# Study Guide: A Nanobody Against RecX

The target is the regulatory protein RecX from Vibrionaceae, possibly one domain of it. The binder is a nanobody of 115 residues. Both chains are numbered sequentially.

Target sequence: MIVRGILTPLIRWPLLLCHYKQELRQKGLDTLLIEQAIEDLDVDWFEICQQAKEKKFSDSLPVDAKEKAKMIRYLQYRGHSMAVIMEILTS

Starting design: QVQLQESGGGLVQPGGSLRLSCAASGSIADYPYLGWYRQPPGKQREWVATIDDDGDTEYADSVKGRFAISRDNAKNTVYLQMNDLKPEDTAVYYCNARDLDGESWGQGTQVTVSS

Structures and outcomes alike are computed, not measured: a model predicts each complex, and its estimate of the interface decides whether a variant counts as better or worse.

In the starting design, CDR2 makes most of the modelled contacts. Its Thr50, Asp52 and Glu58 pack on the target's Trp13, and Asp52 also forms a salt bridge with the target's Arg78. Asp54 and Asp56 pair with the target's Lys56 and Lys55. From CDR1, Tyr33 packs on the target's Trp13, Leu15 and Arg78, while Pro32 joins CDR3's Leu100 against Tyr77. Framework Trp47 covers the target's Pro9 and Leu10.

## D53Y

Problem: Asp53 sits in CDR2. What happens when this small acid becomes a large aromatic?

Solution: The modelled interface deteriorates, so Asp53 stays. In the starting design it only grazes the target's Lys56 and Tyr74, and with Tyr53 the model finds no reliable placement. Tyrosine is bulkier and lacks the negative charge that suits a lysine neighbour, which may be why.

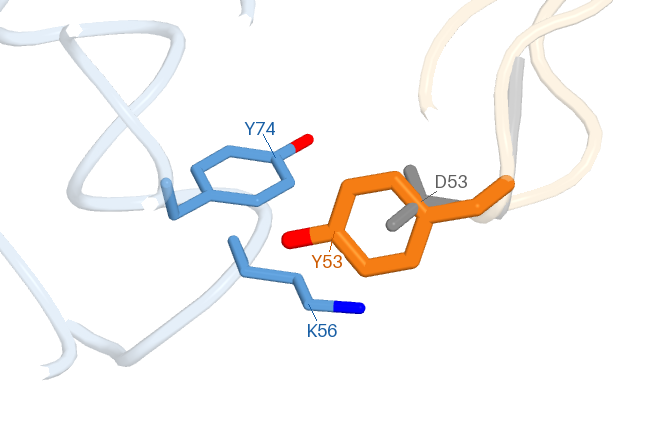
D53Y laid onto the earlier pose, with the old side chain gray, the new one orange and the target's Lys56 and Tyr74 blue. Only one of the repeated predictions is pictured each time, with dashes for its possible hydrogen bonds; the text follows the consensus of the predictions, so the two can differ.

## D54V/D99S

Problem: Asp54 in CDR2 becomes valine, and Asp99 in CDR3 becomes serine. Does losing two acids help or hurt?

Solution: Computed binding goes up, and both mutations are carried forward. Asp54 gives up a salt bridge with the target's Lys56 and a hydrogen bond to Tyr74; Val54 packs on Lys55 and Lys56 instead. Asp99 has no steady contact, whereas Ser99 packs on and hydrogen-bonds to the target's Tyr77. Valine may gain by covering the carbon chains of the lysines, but the pair is not separated here.

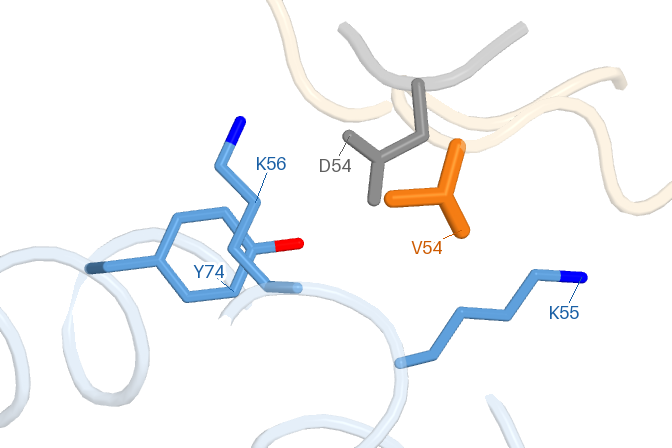
D54V beside the target's Lys55, Lys56 and Tyr74.

## Y33H

Problem: Tyr33 in CDR1 becomes histidine, a smaller and more polar ring. Is it an adequate substitute?

Solution: The modelled interface deteriorates, and Tyr33 is kept. Tyr33 packs on the target's Trp13, Leu15, Leu16 and Arg78, and its side chain hydrogen-bonds to the backbone of Arg78. His33 packs only on Pro9 and Leu10. A smaller, more polar ring probably covers this largely greasy patch less well.

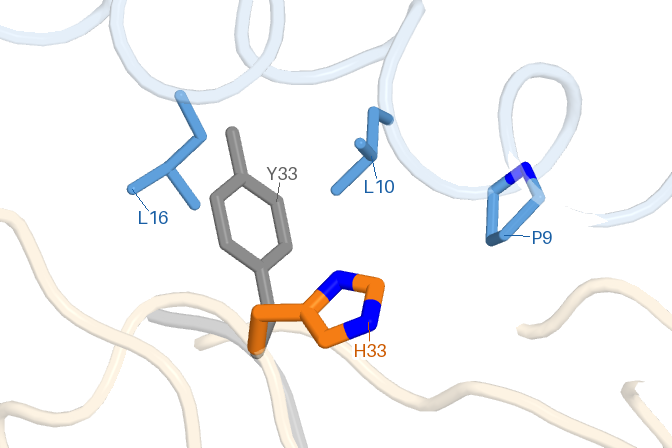
Y33H, with the old binder laid onto the new pose, near the target's Pro9, Leu10 and Leu16.

## E58D

Problem: Glu58, late in CDR2, becomes aspartate. The charge is the same and the side chain shorter. Does length matter?

Solution: Computed binding goes down, so the working design keeps Glu58. There it packs on the target's Arg12 and Trp13 and forms a salt bridge with Arg12. With Asp58 no trustworthy pose emerges. Since the charge is unchanged, the shorter reach is the likelier cause.

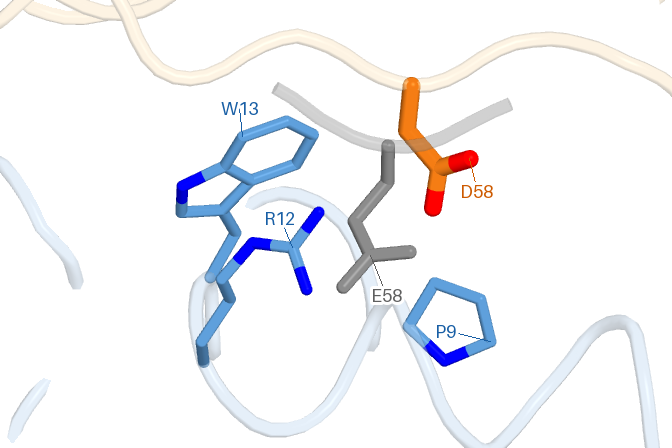
E58D beside the target's Pro9, Arg12 and Trp13.

## V54D

Problem: Val54 returns to aspartate while Ser99 stays. What does this say about position 54 alone?

Solution: Computed binding drops sharply, and Val54 remains. Its packing on the target's Lys55 and Lys56 gives way to a model with no dependable placement. This isolates the position: with Ser99 present, valine is predicted to be much better than aspartate. Burying a charged group may cost more than its attraction to lysine returns.

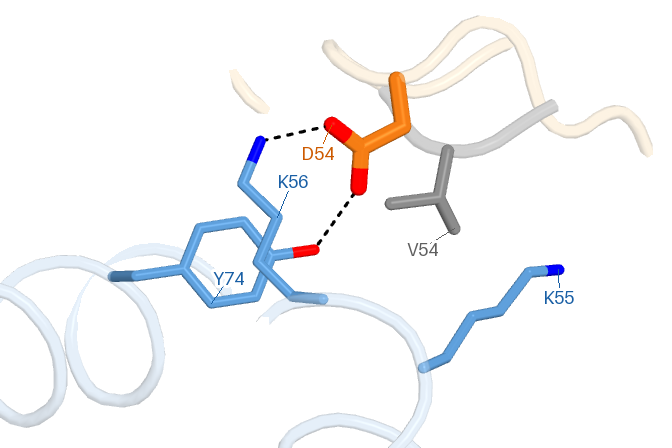
V54D beside the target's Lys55, Lys56 and Tyr74.

## D53R

Problem: Asp53 in CDR2 becomes arginine, which reverses its charge. How does the site respond?

Solution: The modelled interface deteriorates badly, and Asp53 stays. In the working design it forms salt bridges with the target's Lys56 and Arg78 and both packs on and hydrogen-bonds to Tyr74. Arg53 yields no convincing pose. Like charges probably repel here.

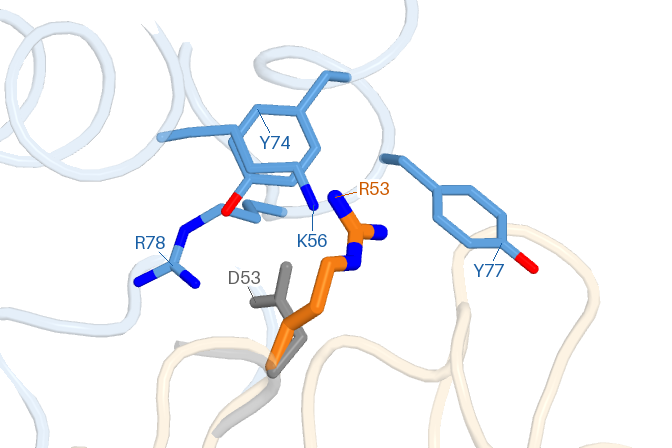
D53R laid onto the earlier pose, near the target's Lys56, Tyr74, Tyr77 and Arg78.

## D30E/D56Q

Problem: Asp30 in CDR1 becomes glutamate, and Asp56 in CDR2 becomes glutamine. Do these modest exchanges shift the balance?

Solution: Computed binding is essentially unchanged, and neither mutation is carried forward. Residue 30 goes from grazing the target's Tyr77 to a hydrogen bond from its own backbone. Asp56 has salt bridges with the target's Arg12 and Lys55; Gln56 still packs on both and hydrogen-bonds to Arg12. The retained packing and new hydrogen bonds may offset the lost charge pairs.

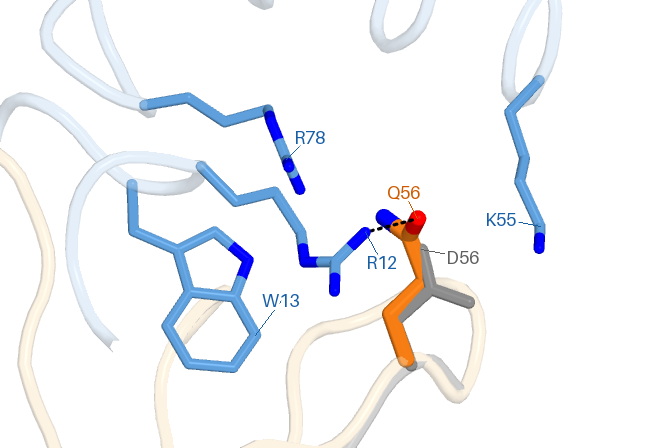
D56Q beside the target's Arg12, Trp13, Lys55 and Arg78.

## P32N

Problem: Pro32 in CDR1 becomes asparagine, exchanging a rigid, greasy residue for a polar one. Which does the model prefer?

Solution: The modelled interface improves, and Asn32 joins the working design. The contacts do not explain it. Pro32 packs on the target's Tyr77 and Arg78, but Asn32 only skims Tyr74, and neighbouring Tyr33 loses its packing on Arg78 and its hydrogen bond to that residue's backbone.

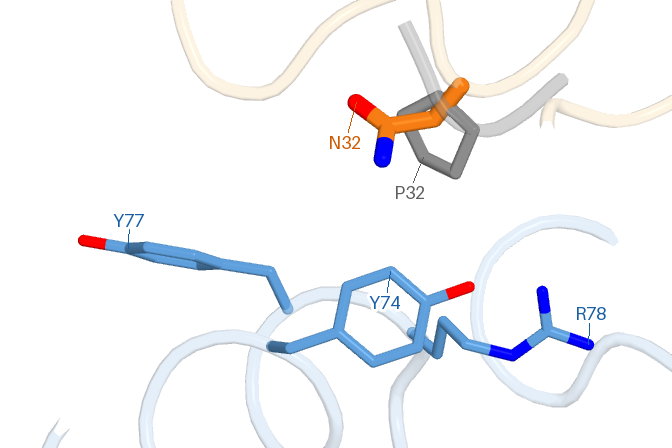
P32N beside the target's Tyr74, Tyr77 and Arg78.

## T50L/V54Q/L100W

Problem: In CDR2, Thr50 becomes leucine and Val54 glutamine; in CDR3, Leu100 becomes tryptophan. Can the interface absorb all three?

Solution: Computed binding falls steeply, and all three are dropped. Thr50 packs on the target's Trp13 and Leu16, Val54 on Lys55 and Lys56, and Leu100 on Tyr77; the variant has no reliable pose at any of these positions. Added bulk at 50 and 100 or added polarity at 54 could each contribute, and nothing here separates them.

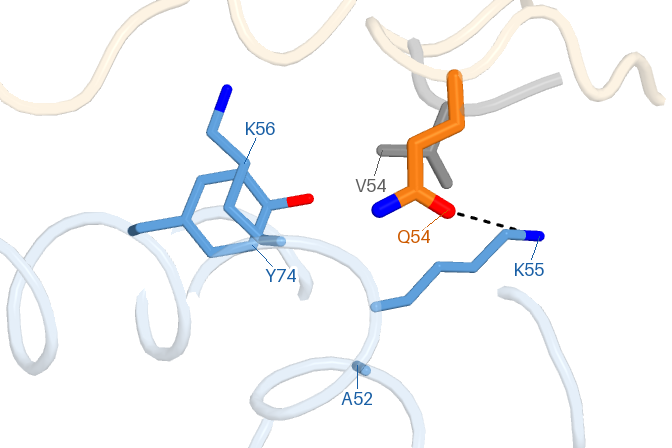
V54Q beside the target's Ala52, Lys55, Lys56 and Tyr74.

## N32P/V54D/R98H

Problem: Asn32 and Val54 return to proline and aspartate, while Arg98 in CDR3 becomes histidine. What is the net effect?

Solution: The modelled interface deteriorates, and none is kept, despite several gains. Pro32 packs on the target's Tyr77, Tyr33 recovers its Arg78 contacts, and His98 adds a hydrogen bond to His19. Asp54 hydrogen-bonds to Tyr74 but packs on Lys55 alone, and Asp53 loses its salt bridge with Lys56. Asp54 is a plausible contributor, given its poor result alone, but the blame cannot be assigned.

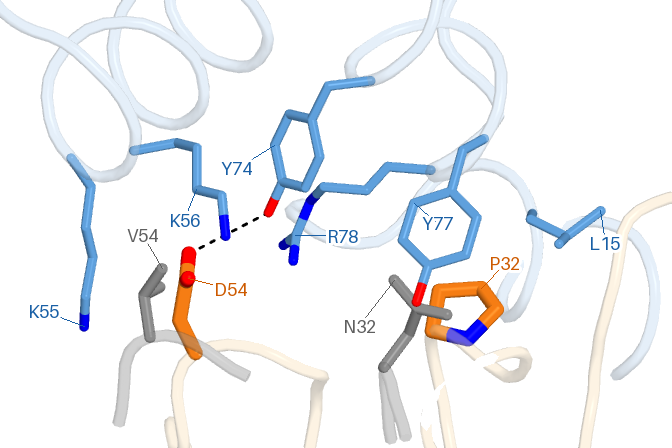
V54D and N32P near the target's Leu15, Lys55, Lys56, Tyr74, Tyr77 and Arg78.

## E58R

Problem: Glu58 becomes arginine, long but oppositely charged. Is length enough?

Solution: Computed binding drops heavily, so Glu58 stays. It packs on the target's Pro9 and Trp13 and forms a salt bridge with Arg12. With Arg58 the model offers no firm placement, and repulsion from the target's Arg12 is a likely reason.

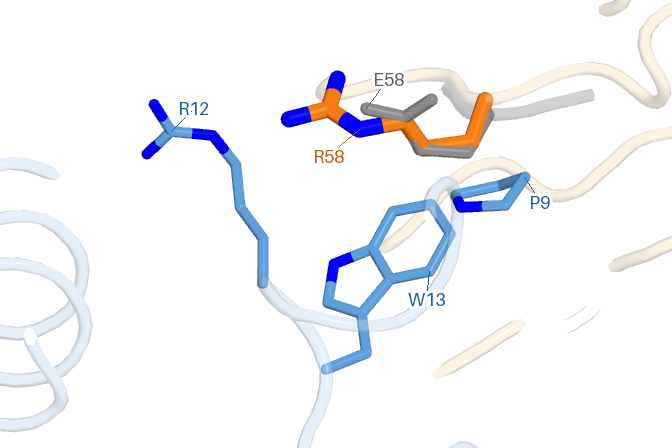
E58R beside the target's Pro9, Arg12 and Trp13.

## Y33V/D56L/E58M

Problem: Tyr33 becomes valine, Asp56 leucine and Glu58 methionine. What follows when three positions turn aliphatic or greasy together?

Solution: The modelled interface improves, and all three are carried forward. The pose shifts. Val33 packs on the target's Leu10, Trp13 and Leu16; Leu56 on Arg12, Gln51, Ala52 and Lys55; Met58 on Thr8, Ile11 and Arg12. The salt bridges from 56 and 58 disappear, as does Thr50's packing on Trp13, while Asp53 gains a hydrogen bond to Trp13. Broader greasy contact may outweigh the lost charge pairs, though the credit is shared.

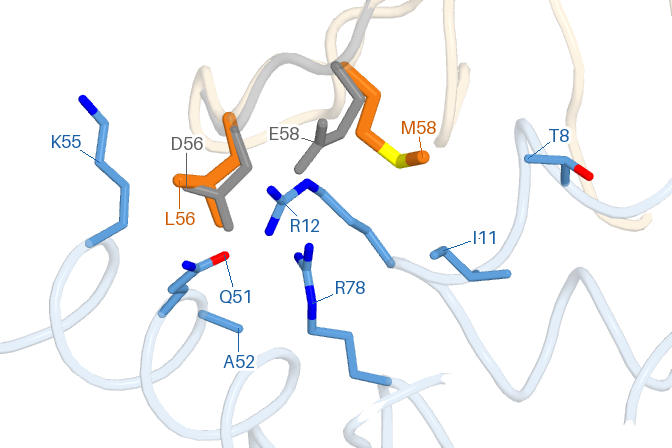
D56L and E58M, with the old binder laid onto the new pose, near the target's Thr8, Ile11, Arg12, Gln51, Ala52, Lys55 and Arg78.

## N32G/T50F/S99F

Problem: Asn32 becomes glycine, Thr50 phenylalanine and Ser99 phenylalanine. How does removing one side chain and enlarging two others play out?

Solution: Computed binding plunges, and the working design is unchanged. Gly32 merely brushes the target's Trp13, where Asn32 packs. Phe50 keeps Pro9 and adds Arg12, but Phe99 only touches Leu16, and Asp53 loses its hydrogen bond to Trp13. Weaker contact with Trp13 may matter, but the three effects are entangled.

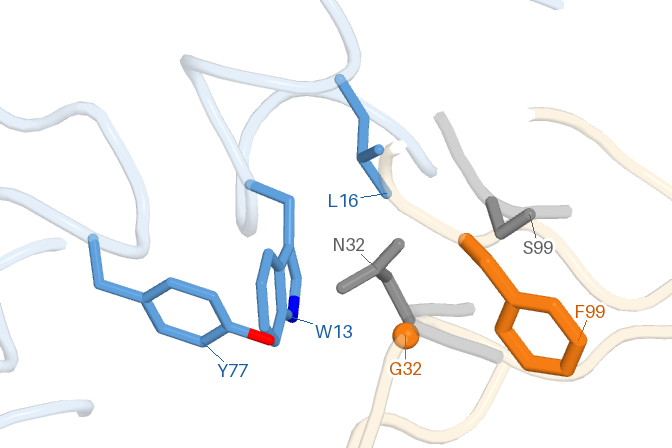
N32G and S99F near the target's Trp13, Leu16 and Tyr77.

## G55R/T57I

Problem: In CDR2, Gly55 becomes arginine and Thr57 isoleucine. Do larger side chains find anything to hold?

Solution: The modelled interface deteriorates, and both mutations are discarded. Residue 55 makes only slight contact with the target's Lys55, and residue 57 with Arg12, before and after. The contacts therefore leave the result unexplained.

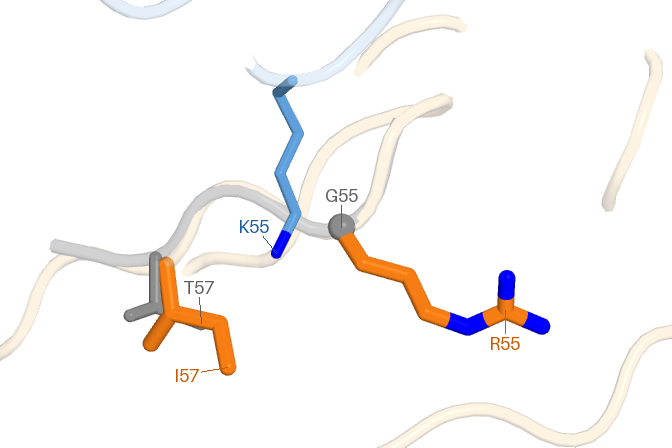
T57I and G55R, with the target's Lys55 drawn.

## V33Y

Problem: Val33 returns to tyrosine, now alongside Leu56 and Met58. Does the original residue still fit?

Solution: Computed binding falls dramatically, and Val33 stays. Val33 packs on the target's Leu10, Trp13 and Leu16; Tyr33 packs on Pro9, Leu10 and Leu16, losing Trp13. The larger ring probably fits the shifted pose poorly. This isolates valine's advantage in the present design.

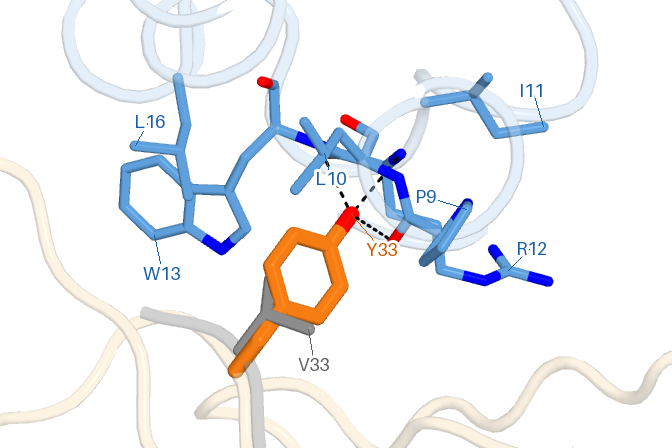
V33Y near the target's Pro9, Leu10, Ile11, Arg12, Trp13 and Leu16.

## T50E/V54E/G102W

Problem: Thr50 and Val54 become glutamates, and Gly102 in CDR3 becomes tryptophan. Do the new charges pay off?

Solution: The modelled interface worsens severely, and none is kept. Glu54 does gain a salt bridge with the target's Lys56 and a hydrogen bond to Tyr74, but loses Val54's packing. Glu50 still packs on Pro9, and Trp102 still only brushes Tyr20. Burying acids may be costly, though the three mutations are not separated.

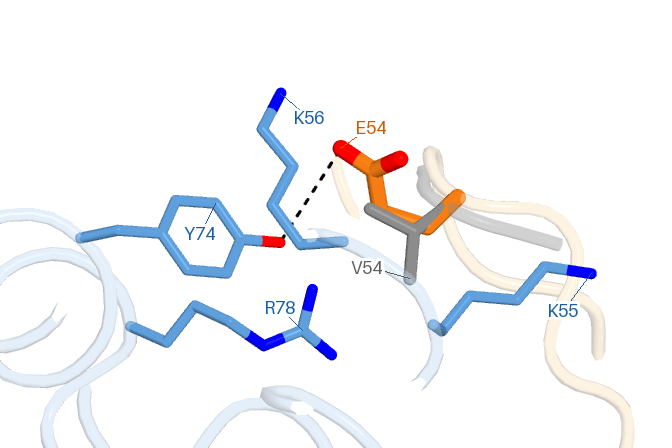
V54E beside the target's Lys55, Lys56, Tyr74 and Arg78.

## V54I

Problem: Val54 becomes isoleucine, one carbon larger. Is there room for it?

Solution: Computed binding goes up, and Ile54 is carried forward. Val54 packs on the target's Lys55 and Lys56; Ile54 keeps both and adds Ala52 and Arg78. The extra carbon probably extends the greasy contact.

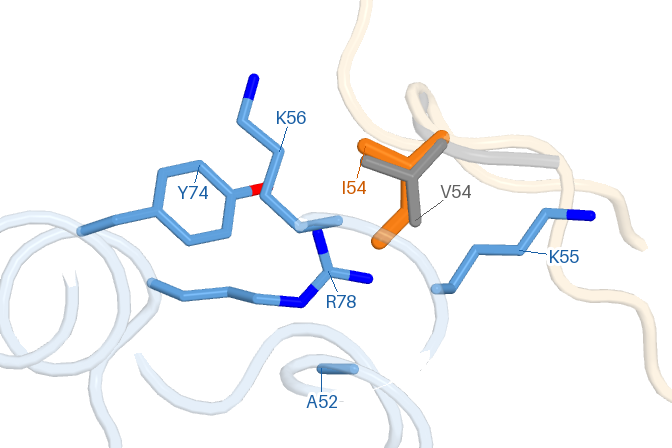
V54I beside the target's Ala52, Lys55, Lys56, Tyr74 and Arg78.

## The Best Design

The last working design is the overall best, with a predicted interface far better than the starting one. It carries P32N, Y33V, D54I, D56L, E58M and D99S.

Final design: QVQLQESGGGLVQPGGSLRLSCAASGSIADYNVLGWYRQPPGKQREWVATIDDIGLTMYADSVKGRFAISRDNAKNTVYLQMNDLKPEDTAVYYCNARSLDGESWGQGTQVTVSS

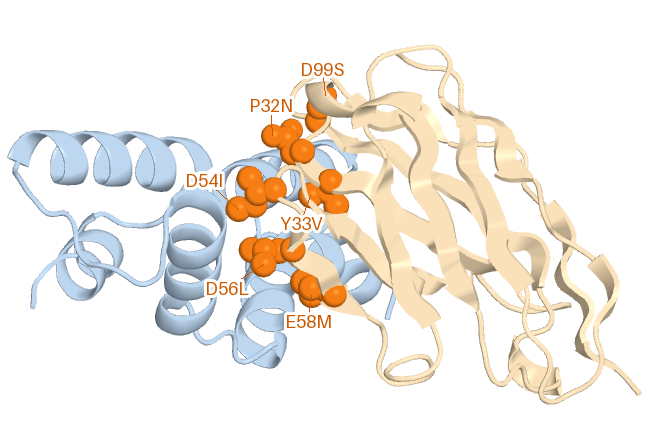
The whole final complex, with the target pale blue, the binder pale orange and the side chains that differ from the start as orange spheres.

## What This Target Wants from a Binder

The predictions favor a greasy CDR2 surface framed by a few well-placed acids. Position 54 gives the clearest lesson: it wants a branched aliphatic, isoleucine over valine, against the target's Ala52, Lys55, Lys56 and Arg78. Aspartate does much worse there when tested alone, even though lysines are close by. Glutamine and glutamate appear only in losing combinations.

Position 33 favors valine against the target's Leu10, Trp13 and Leu16 in the final setting; tyrosine beats histidine only in the earlier one. Leucine at 56 and methionine at 58 arrive together with Val33, so their separate worth is unknown. If 58 is to carry a charge, glutamate is preferred to aspartate or arginine.

Asp53 is worth keeping, since both tyrosine and arginine do worse. In the final model it pairs with the target's Arg78 and contacts Trp13, while Asp52 also pairs with Arg78. Asparagine at 32 is favored over proline, for reasons the contacts do not show.

Thr50, Ser99, Leu100 and Gly102 are best left alone for now: bulky replacements there appear only in combinations that fare much worse, so the warning is tentative. Above all, a new salt bridge or hydrogen bond should not be assumed to repay lost packing.